Interviewer: A glutamate on a helix of our target, the ribosomal maturation protein DarP from Nitrosospira multiformis, sits among arginine, serine and tyrosine side chains from the starting nanobody. The target sequence is: MEENLADNSEREARPSKTKRKKEMHALQNIGESLVRLDSRRLIELGLPDTLMEAVLEAKRMSKHGALRRQMQLIGKLMRDVDAEPIRKKLDLWGNSSAESTARLHQLERWRERLMADQQMQALSELGQKYPDADLQRLRALARNAVKEKLANKPPKSFRALFQELQKIIPAATGERPGEGID

The nanobody starts as: QVQLVESGGALVQPGGSLRLSCAASGFTVSSYSMRWYRQAPGKEREWVATIYAGSDVTAYEDSVKGRFTISRDDARNTVYLQMNSLKPEDTAVYYCAKRERSGGTVIDGDSWGQGTQVTVSS

Predicted structure:
């Protein structure tokens, strides 16, 4: 007769068709993120054995057709897993990576300003935000970096300027050493 | 043609150690996920440990973590289970299994050995 009513009585409102598709896309995205993780972080997640197996196999695949089928399998397996702890860990790691990338871009922007017509403004701002900054050294490095660039010389001062900014501007957490990208 | 032969099961006292071996033929052990299962009298077969294909990544059932170690010797085409700090609850027939394909149901299509008896008793 009518089968739809029994399902409604057991829980909060059943998800709409659109909500179910969004949930499946989210699980698929989590699956794709798992395949991109390094093995150390995968182990830390404590995945169920069959899901871990499928993810590790996907990382070994080079053929697009085989990988596509493996990703479909991972998506299916994700439906049987409590995805929320996994999502929280992925978000935590992504935010930490985003913070590191944002800091590197911030350092690059400071260096660009110091080497451009904005130098005096940048030095003033750095001196206000970071009282221990050696502004004379920053100015000298920036001047030399411009000279190196114009003379088509190796970018020695350009790299040193970035390293000095790393020393002056602490990482977001404050305990990590400043590691530069040259 | 696929064969798995478990050996090394014995009677041991609580706190003792054993190393189980699973000699494989008809396939290369490093190409497949290999597992140990155990079955106590009157109980269903339960997963114990996995070593995953093409890697040194391993996983363990919670009750054996820190006491059991799965390993693989590619030159001997053999999988091992080192069992330390054995308890009476570890008494079971231990089975080595070859995972036929990743991601499927655990038992469907797997190849199994005949098992080796481990008894932990005073």
């Amino acid at each position: 007769m009518e089968e739809n009513l029994a399902d409604n009585s057991e829980r909060e409102a059943r998800p709409s068709k659109t909500k179910r598709k969004k949930e499946m896309h989210a699980l698929q995205n989590i699956g794709e993120s798992l395949v991109r993780l390094d093995s150390r972080r995968l182990i830390e997640l404590g995945l169920p054995d069959t899901l871990m197996e499928a993810v590790l196999e996907a990382k070994r695949m080079s053929k697009h057709g085989a990988l596509r089928r493996q990703m479909q399998l991972i998506g299916k397996l994700m439906r049987d897993v409590d995805a929320e702890p996994i999502r929280k860990k992925l978000d935590l790691w992504g935010n930490s990576s985003a913070e590191s990338t944002a800091r590197l871009h911030q350092l690059e922007r400071w260096r660009e300003r110091l080497m451009a017509d904005q130098q005096m403004q940048a030095l003033s701002e750095l001196g206000q935000k970071y009282p221990d900054a050696d502004l004379q050294r920053l100015r000298a490095l920036a001047r030399n970096a411009v000279k190196e660039k114009l003379a088509n010389k190796p970018p020695k001062s350009f790299r040193a300027l970035f390293q000095e900014l790393q020393k002056i501007i602490p990482a977001a957490t404050g305990e990590r050493p400043g590691e530069g990208i040259d | 043609q696929v064969q798995l032969v478990e050996s090394g099961g014995a009677l041991v006292q609580p706190g003792g150690s054993l190393r189980l071996s699973c000699a494989a033929s008809g396939f290369t052990v490093s190409s497949y996920s290999m597992r140990w299962y155990r079955q106590a009298p009157g109980k269903e077969r339960e997963w114990v440990a996995t070593i995953y294909a093409g890697s040194d990544v391993t996983a363990y059932e919670d009750s054996v973590k820190g006491r059991f170690t799965i390993s693989r010797d590619d030159a001997r085409n053999t999988v091992y289970l080192q069992m330390n700090s054995l308890k009476p609850e570890d008494t079971a027939v231990y089975y080595c299994a070859k995972r036929e394909r990743s991601g499927g149901t655990v038992i469907d299509g797997d190849s199994w050995g005949q098992g080796t008896q481990v008894t932990v008793s005073s």

How do they meet?

Designer: Every structure here is computed, and every effect on binding is a judgement from a predicted interface, not a measurement. Numbering runs sequentially along each chain, without an antibody scheme. That glutamate is target Glu53. Binder Arg35 forms salt bridges with it and with target Asp49, while binder Arg99, in CDR3, also pairs with Glu53. In CDR2, Tyr52 and Val57 cover the target's hydrophobic Ile43, Met52 and Leu56. Each mutant is compared with the incumbent, the best design so far.

Interviewer: What would you anticipate from Arg99His/Arg101Pro/Ser102Arg/Gly109Thr in the binder?

Designer: A predicted decline. Among these CDR3 changes, His99 replaces the salt bridge to target Glu53 with a hydrogen bond. Pro101 comes to rest against target Glu57, which position 102 now only grazes, and Thr109 makes no lasting contact. The lost charge pair may matter, but no change can be blamed individually.

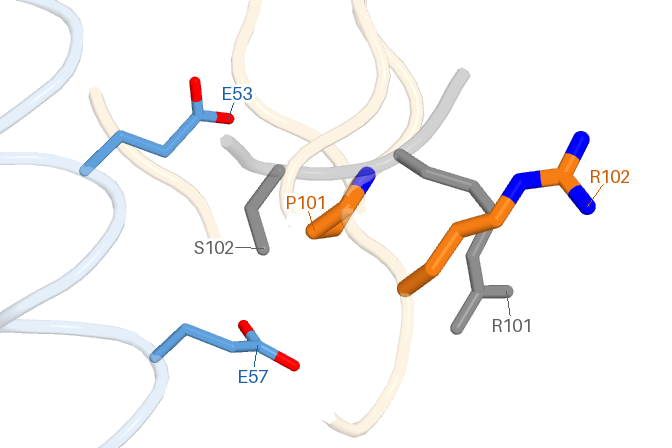
Ser102Arg and Arg101Pro near target Glu53 and Glu57, with the old binder overlaid on the new pose, old side chains gray, new ones orange and target residues blue. Only one of the repeated predictions is pictured each time, with dashes for its possible hydrogen bonds; a bond that most other predictions lack is treated as absent in the text.

Interviewer: Would Gly54Arg make a stronger or a weaker candidate?

Designer: Weaker, the prediction suggests. This CDR2 glycine only brushes target Arg60. Arginine gains a salt bridge to target Glu57 but lies against the similarly charged Arg60, and binder Trp47 loses touch with target Asp49. In this pose, those costs may outweigh the gain.

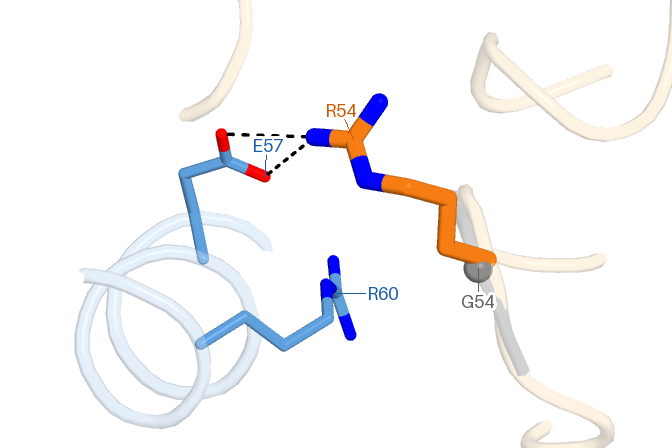
Gly54Arg beside target Glu57 and Arg60.

Interviewer: Give me a call on Val106Ile: keep, cut or indifferent?

Designer: Indifferent; modelled binding is flat, so the starting design stays. The CDR3 valine has no settled partner, whereas isoleucine lies against target Glu53, Ala54, Glu57 and Leu73. The contacts don't explain why that earns nothing.

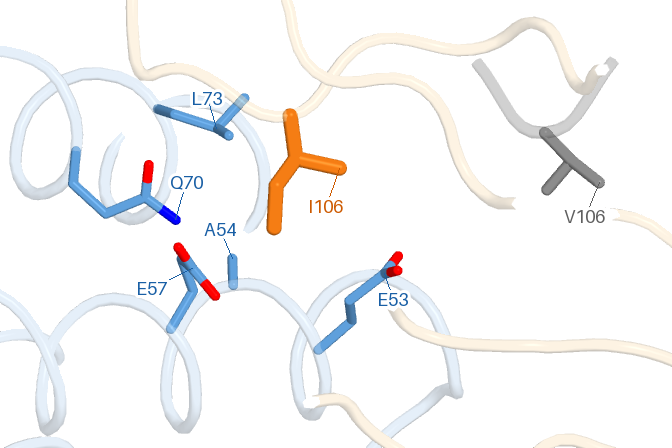
Val106Ile overlaid in the new pose, with target Glu53, Ala54, Glu57 and Leu73.

Interviewer: Is Gly54Arg/Arg99His/Ser102Arg/Asp110Phe affinity-enhancing, reducing or neutral?

Designer: Sharply affinity-reducing, by prediction. It replaces Arg99 and Ser102, which meet target Glu53 and Glu57 respectively, along with residues making little or no contact. The mutant cannot be placed reliably, so the cause stays open.

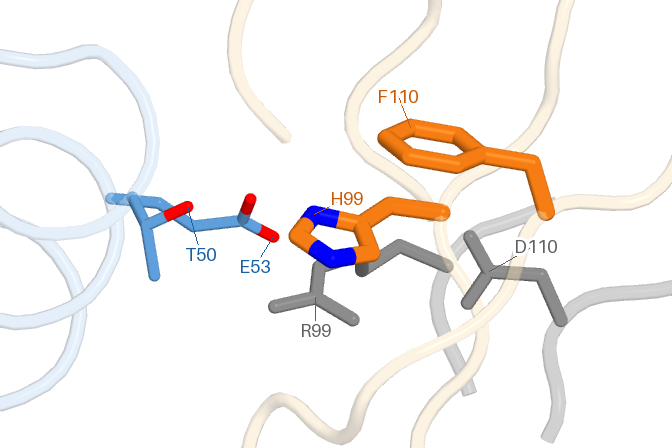
Arg99His and Asp110Phe with target Thr50 and Glu53.

Interviewer: Would Ala53Trp bind better or worse than the incumbent?

Designer: Far worse, as computed. The CDR2 alanine just skims target Arg60, and tryptophan leaves no trustworthy pose. Perhaps there is no room for so large a ring.

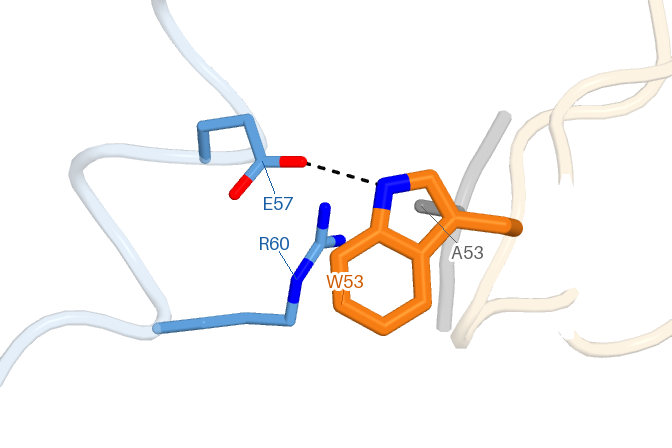
Ala53Trp with target Glu57 and Arg60.

Interviewer: What do you expect from Arg99His/Val106Ile/Asp108Glu/Asp110Phe?

Designer: A predicted improvement, and it becomes the incumbent. The nanobody shifts its pose. His99 gives up the salt bridge to target Glu53 for hydrogen bonds to Thr50 and Glu53. Position 106, previously unengaged, settles among target Pro48, Leu51, Leu77, Asp80 and Val81, a largely hydrophobic patch suited to isoleucine. Glu108, also newly engaged, hydrogen-bonds to the backbone of target Asp49 and Thr50, despite Asp49's negative charge. Phe110 merely grazes that aspartate. Val106Ile alone is neutral, so the credit stays with the combination.

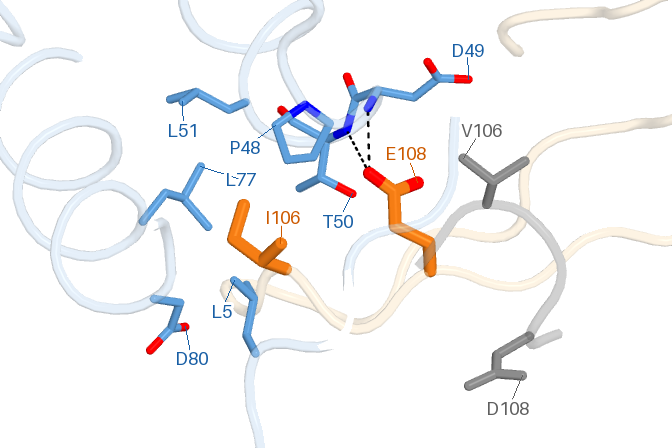
Val106Ile and Asp108Glu overlaid in the new pose, with target Pro48, Asp49, Thr50, Leu51, Leu77 and Asp80.

Interviewer: Is Thr58Arg/His99Tyr/Thr105Arg/Ile106Val a stronger or a weaker candidate?

Designer: Much weaker, according to the prediction. It alters His99, which hydrogen-bonds to target Thr50 and Glu53, trims Ile106 at the hydrophobic patch, and turns lightly touching threonines into long, charged residues. No dependable pose emerges to separate those effects.

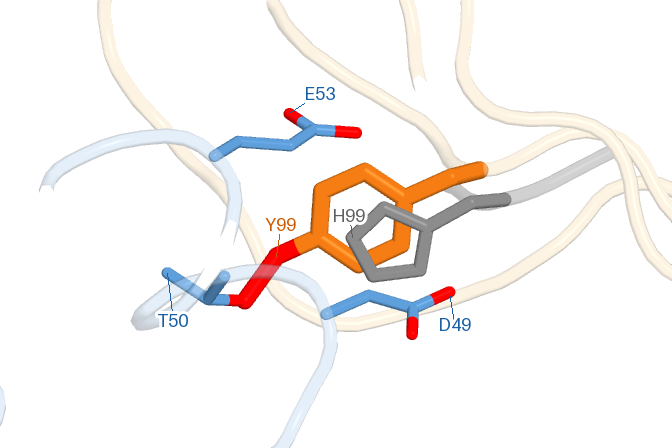
His99Tyr with target Asp49, Thr50 and Glu53.

Interviewer: Keep, cut or indifferent on Glu108Ser?

Designer: Cut; predicted binding worsens. Glutamate holds the backbone of target Asp49 and Thr50, while serine finds no stable partner. The pose moves, and binder His99 loses its hydrogen bond to target Thr50. I infer that reaching this backbone is worth tolerating a like charge nearby.

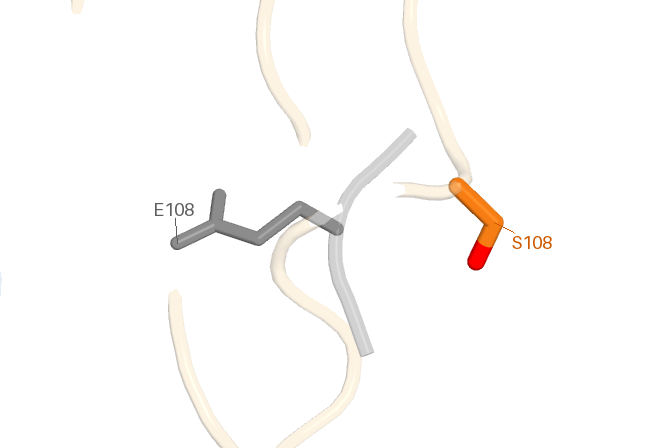
Glu108Ser overlaid in the new pose, with no target residue close enough to draw.

Interviewer: How would you categorise Ala59Asp for affinity?

Designer: As strongly reducing, in the prediction. This CDR2 alanine rests on target Ile43, and with aspartate the binding arrangement becomes uncertain. A plausible reason is the cost of stripping water from a carboxylate beside a hydrophobic side chain.

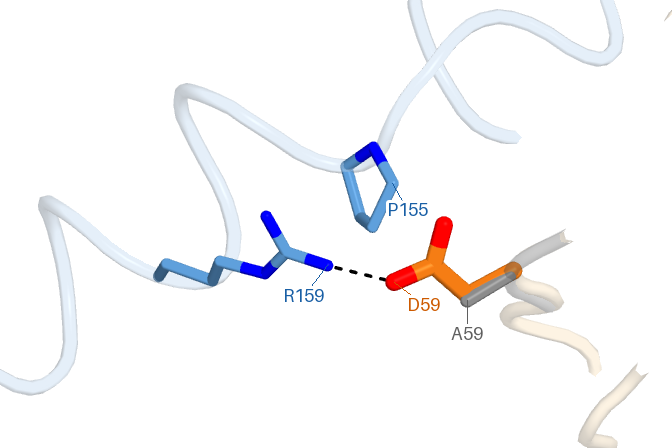
Ala59Asp overlaid in the new pose, with target Pro155 and Arg159.

Interviewer: Does Gly109Thr bind better or worse than the incumbent?

Designer: Slightly better, as modelled, and it is carried forward. Neither residue at this CDR3 position keeps contact with the target, so contacts don't explain it. Threonine might restrain a loop that glycine leaves flexible.

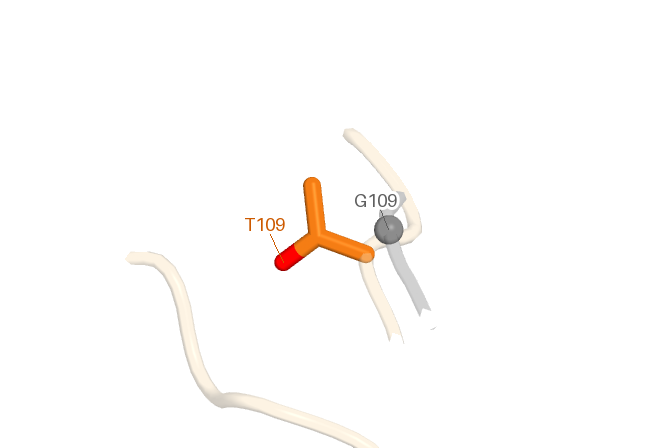
Gly109Thr, with no target residue close enough to draw.

Interviewer: What would you anticipate from Gly54Arg on this incumbent?

Designer: Essentially no change in predicted binding, so glycine stays. The backbone hydrogen bond to target Arg60 survives, and arginine again pairs with target Glu57 while approaching Arg60's positive charge. Binder Ala59 leaves target Ile43, and binder Arg101 loses its salt bridge to target Glu53. Gains and losses seem to cancel here.

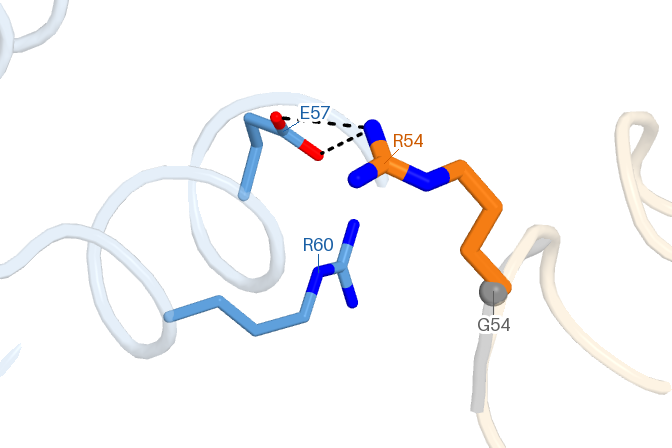
Gly54Arg with target Glu57 and Arg60.

Interviewer: Stronger or weaker with Gly54Glu/His99Arg/Ile106Leu/Phe110Tyr?

Designer: Weaker, it appears from the prediction. Glu54 adds a salt bridge to target Arg60, and Arg99 bridges to target Asp49 and Glu53. However, Leu106 lacks isoleucine's contact with target Leu77, and binder Ala53 and Ala59 lose their packing. Tyr110 remains marginal. Extra charge pairs may not compensate for a looser fit, though the individual effects are unresolved.

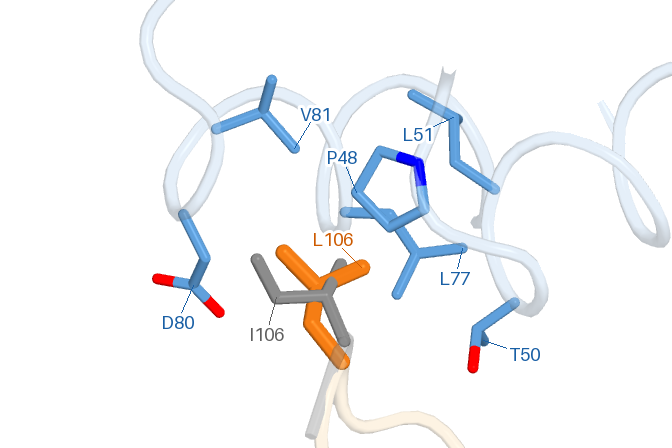
Ile106Leu with target Pro48, Leu77, Asp80 and Val81.

Interviewer: What's your call on Gly104Arg?

Designer: Indifferent; computed binding is level, and the change is left out. This CDR3 glycine skirts target Leu73, Lys76, Leu77 and Asp80. Arginine brings a positive charge near Lys76 without finding a partner, so it appears to offer little.

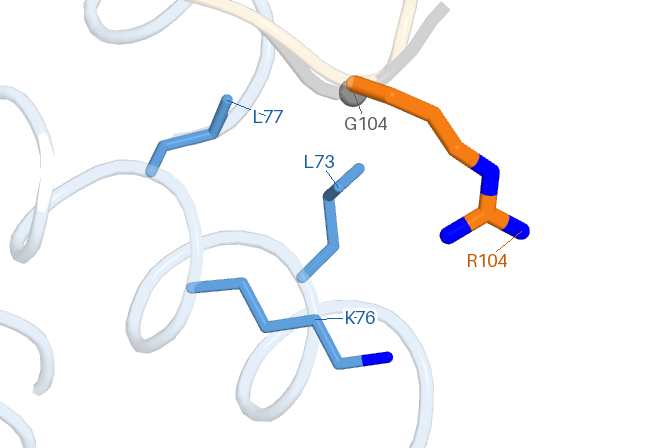
Gly104Arg near target Leu73, Lys76 and Leu77.

Interviewer: Does Thr105His enhance affinity, reduce it or leave it alone?

Designer: It is predicted to enhance affinity, and it joins the incumbent. Threonine only brushes target Thr50, Leu77 and Asp80, whereas histidine hydrogen-bonds to Asp80. Binder Ile106 gains a backbone hydrogen bond to that same aspartate while losing target Val81, and binder Glu108 adds a hydrogen bond to target Thr50. Histidine's longer reach probably helps seat this stretch of CDR3.

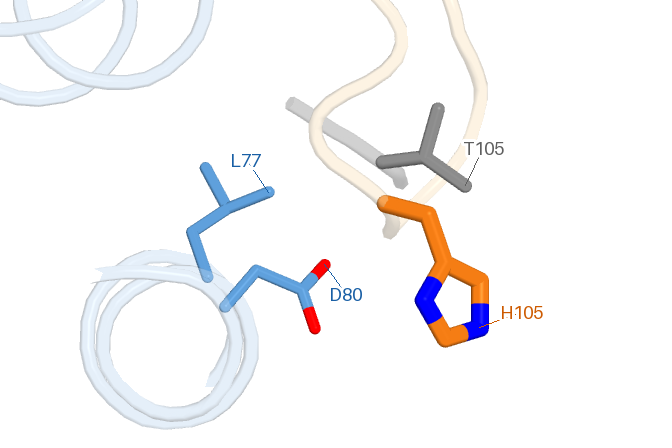
Thr105His beside target Leu77 and Asp80.

Interviewer: Would His99Arg alone bind better or worse than the incumbent?

Designer: Far worse, by prediction. Arginine keeps a hydrogen bond to target Thr50 and gains a salt bridge to target Asp49, but drops histidine's bond to target Glu53. Binder Glu108 also loses its hold on target Pro48 and the Asp49 backbone. The longer side chain seems to fit this pose poorly, however attractive its charge looks against an acidic surface.

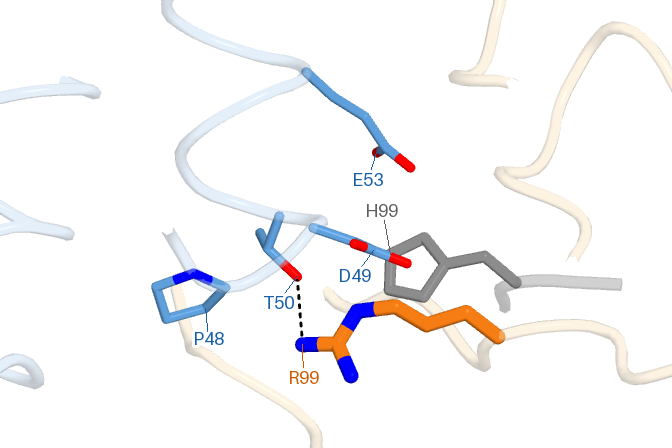
His99Arg with target Pro48, Asp49, Thr50 and Glu53.

Interviewer: What should we expect from Val57Leu?

Designer: A decline in modelled binding. Both residues at this CDR2 position touch target Ser39, Ile43 and Leu56, but with leucine, binder Ala59 comes away from Ile43. The extra bulk may hold its neighbour off the surface.

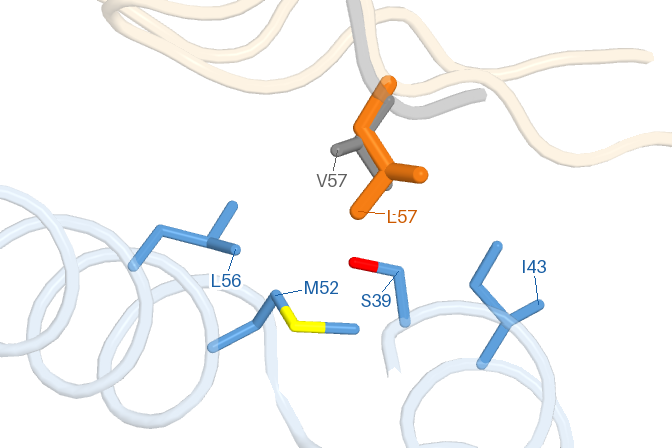
Val57Leu with target Ser39, Ile43, Met52 and Leu56.

Interviewer: Does Ser102Asn give a stronger or a weaker candidate?

Designer: Weaker, as computed. Serine hardly reaches target Thr50, and asparagine has no persistent contact. Over in CDR2, Gly54 loses its backbone hydrogen bond to target Arg60 and Val57 leaves target Ser39. The effect may be indirect, since the local contacts explain little.

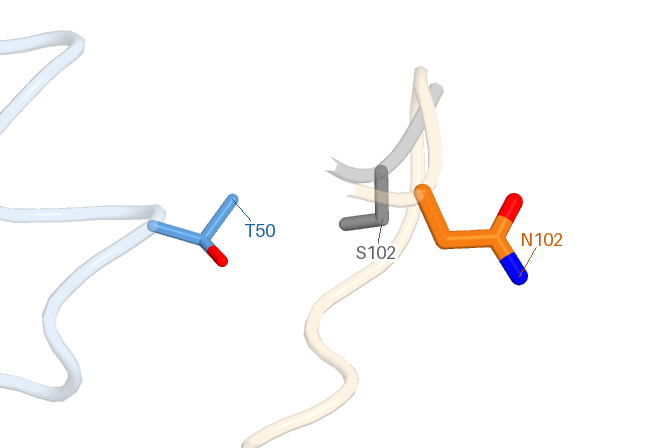
Ser102Asn with target Thr50.

Interviewer: Keep, cut or indifferent on His99Arg/His105Ser/Ile106Val/Glu108Asp?

Designer: Cut; expected binding falls steeply. Arg99 forms a salt bridge to target Glu53, but positions 105 and 106 lose their hydrogen bonds to target Asp80. Valine still meets the hydrophobic patch, and Asp108 keeps the bonds to the target backbone while losing target Pro48. Arg99 is suspect because it hurts on its own, and releasing Asp80 may contribute.

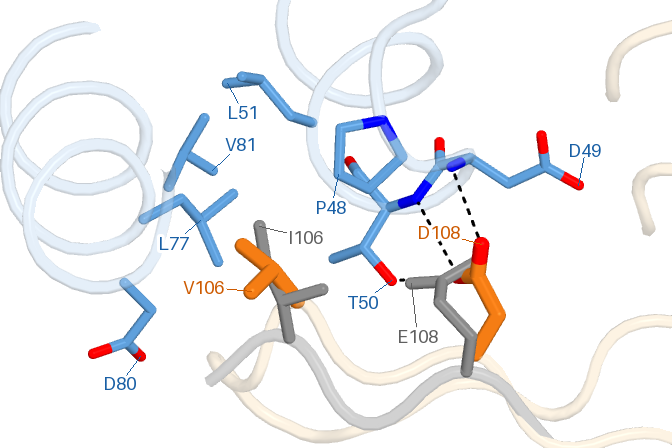
Ile106Val and Glu108Asp with target Pro48, Asp49, Thr50, Leu77, Asp80 and Val81.

Interviewer: Which affinity category does Gly104Phe fall into?

Designer: Neutral in the prediction, so glycine remains. Like glycine, phenylalanine only skims target Leu73, Leu77 and Asp80. Lying near leucines apparently does little unless the ring actually nestles against them.

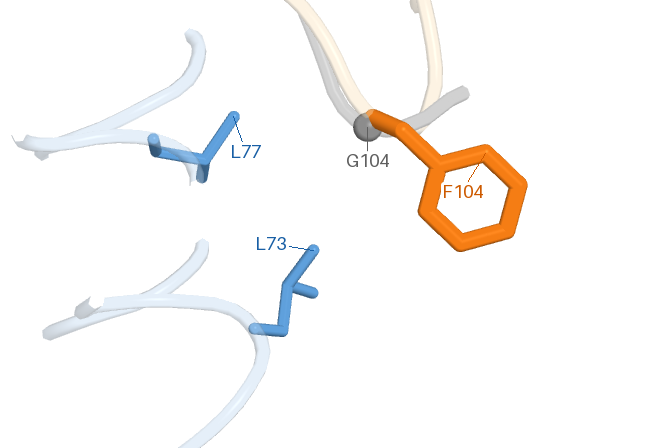
Gly104Phe near target Leu73 and Leu77.

Interviewer: Which design comes out best overall?

Designer: The one carrying Arg99His/Thr105His/Val106Ile/Asp108Glu/Gly109Thr/Asp110Phe. It is predicted to bind far better than the start, with a confidently modelled interface. Its sequence is: QVQLVESGGALVQPGGSLRLSCAASGFTVSSYSMRWYRQAPGKEREWVATIYAGSDVTAYEDSVKGRFTISRDDARNTVYLQMNSLKPEDTAVYYCAKHERSGGHIIETFSWGQGTQVTVSS

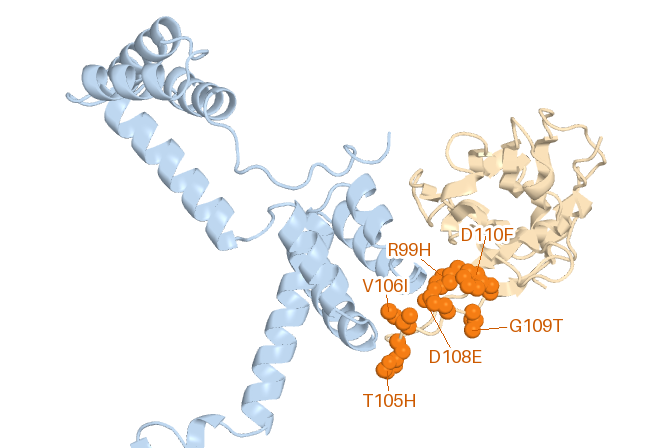
The whole final complex, with the target pale blue, the binder pale orange and side chains that differ from the start as orange spheres.

Interviewer: So what does this target want from a binder?

Designer: The predictions favour a CDR3 that combines well-placed hydrogen bonds with hydrophobic packing. That means histidine at 99 for target Thr50 and Glu53, histidine at 105 for target Asp80, and glutamate at 108 to reach the backbone of target Asp49 and Thr50. Isoleucine at 106 covers target Pro48 and Leu77, although in this pose its alternatives appear only alongside other changes. Threonine at 109 helps slightly without steady contact.

In the other loops, the favoured design retains Ser33 and Arg35 for target Glu53 and Asp49 respectively, Tyr52 over target Met52 and Leu56, and the Gly54 backbone against target Arg60. Compact, nonpolar Val57 and Ala59 suit the surface around target Ile43.

On the binder, the predictions argue against tryptophan at 53, leucine at 57, aspartate at 59, asparagine at 102, serine at 108 and a return to arginine at 99. Larger residues bring no predicted gain at 54 or 104. Acidic as this site is, the predictions favour side chains that fit it over side chains that simply add positive charge.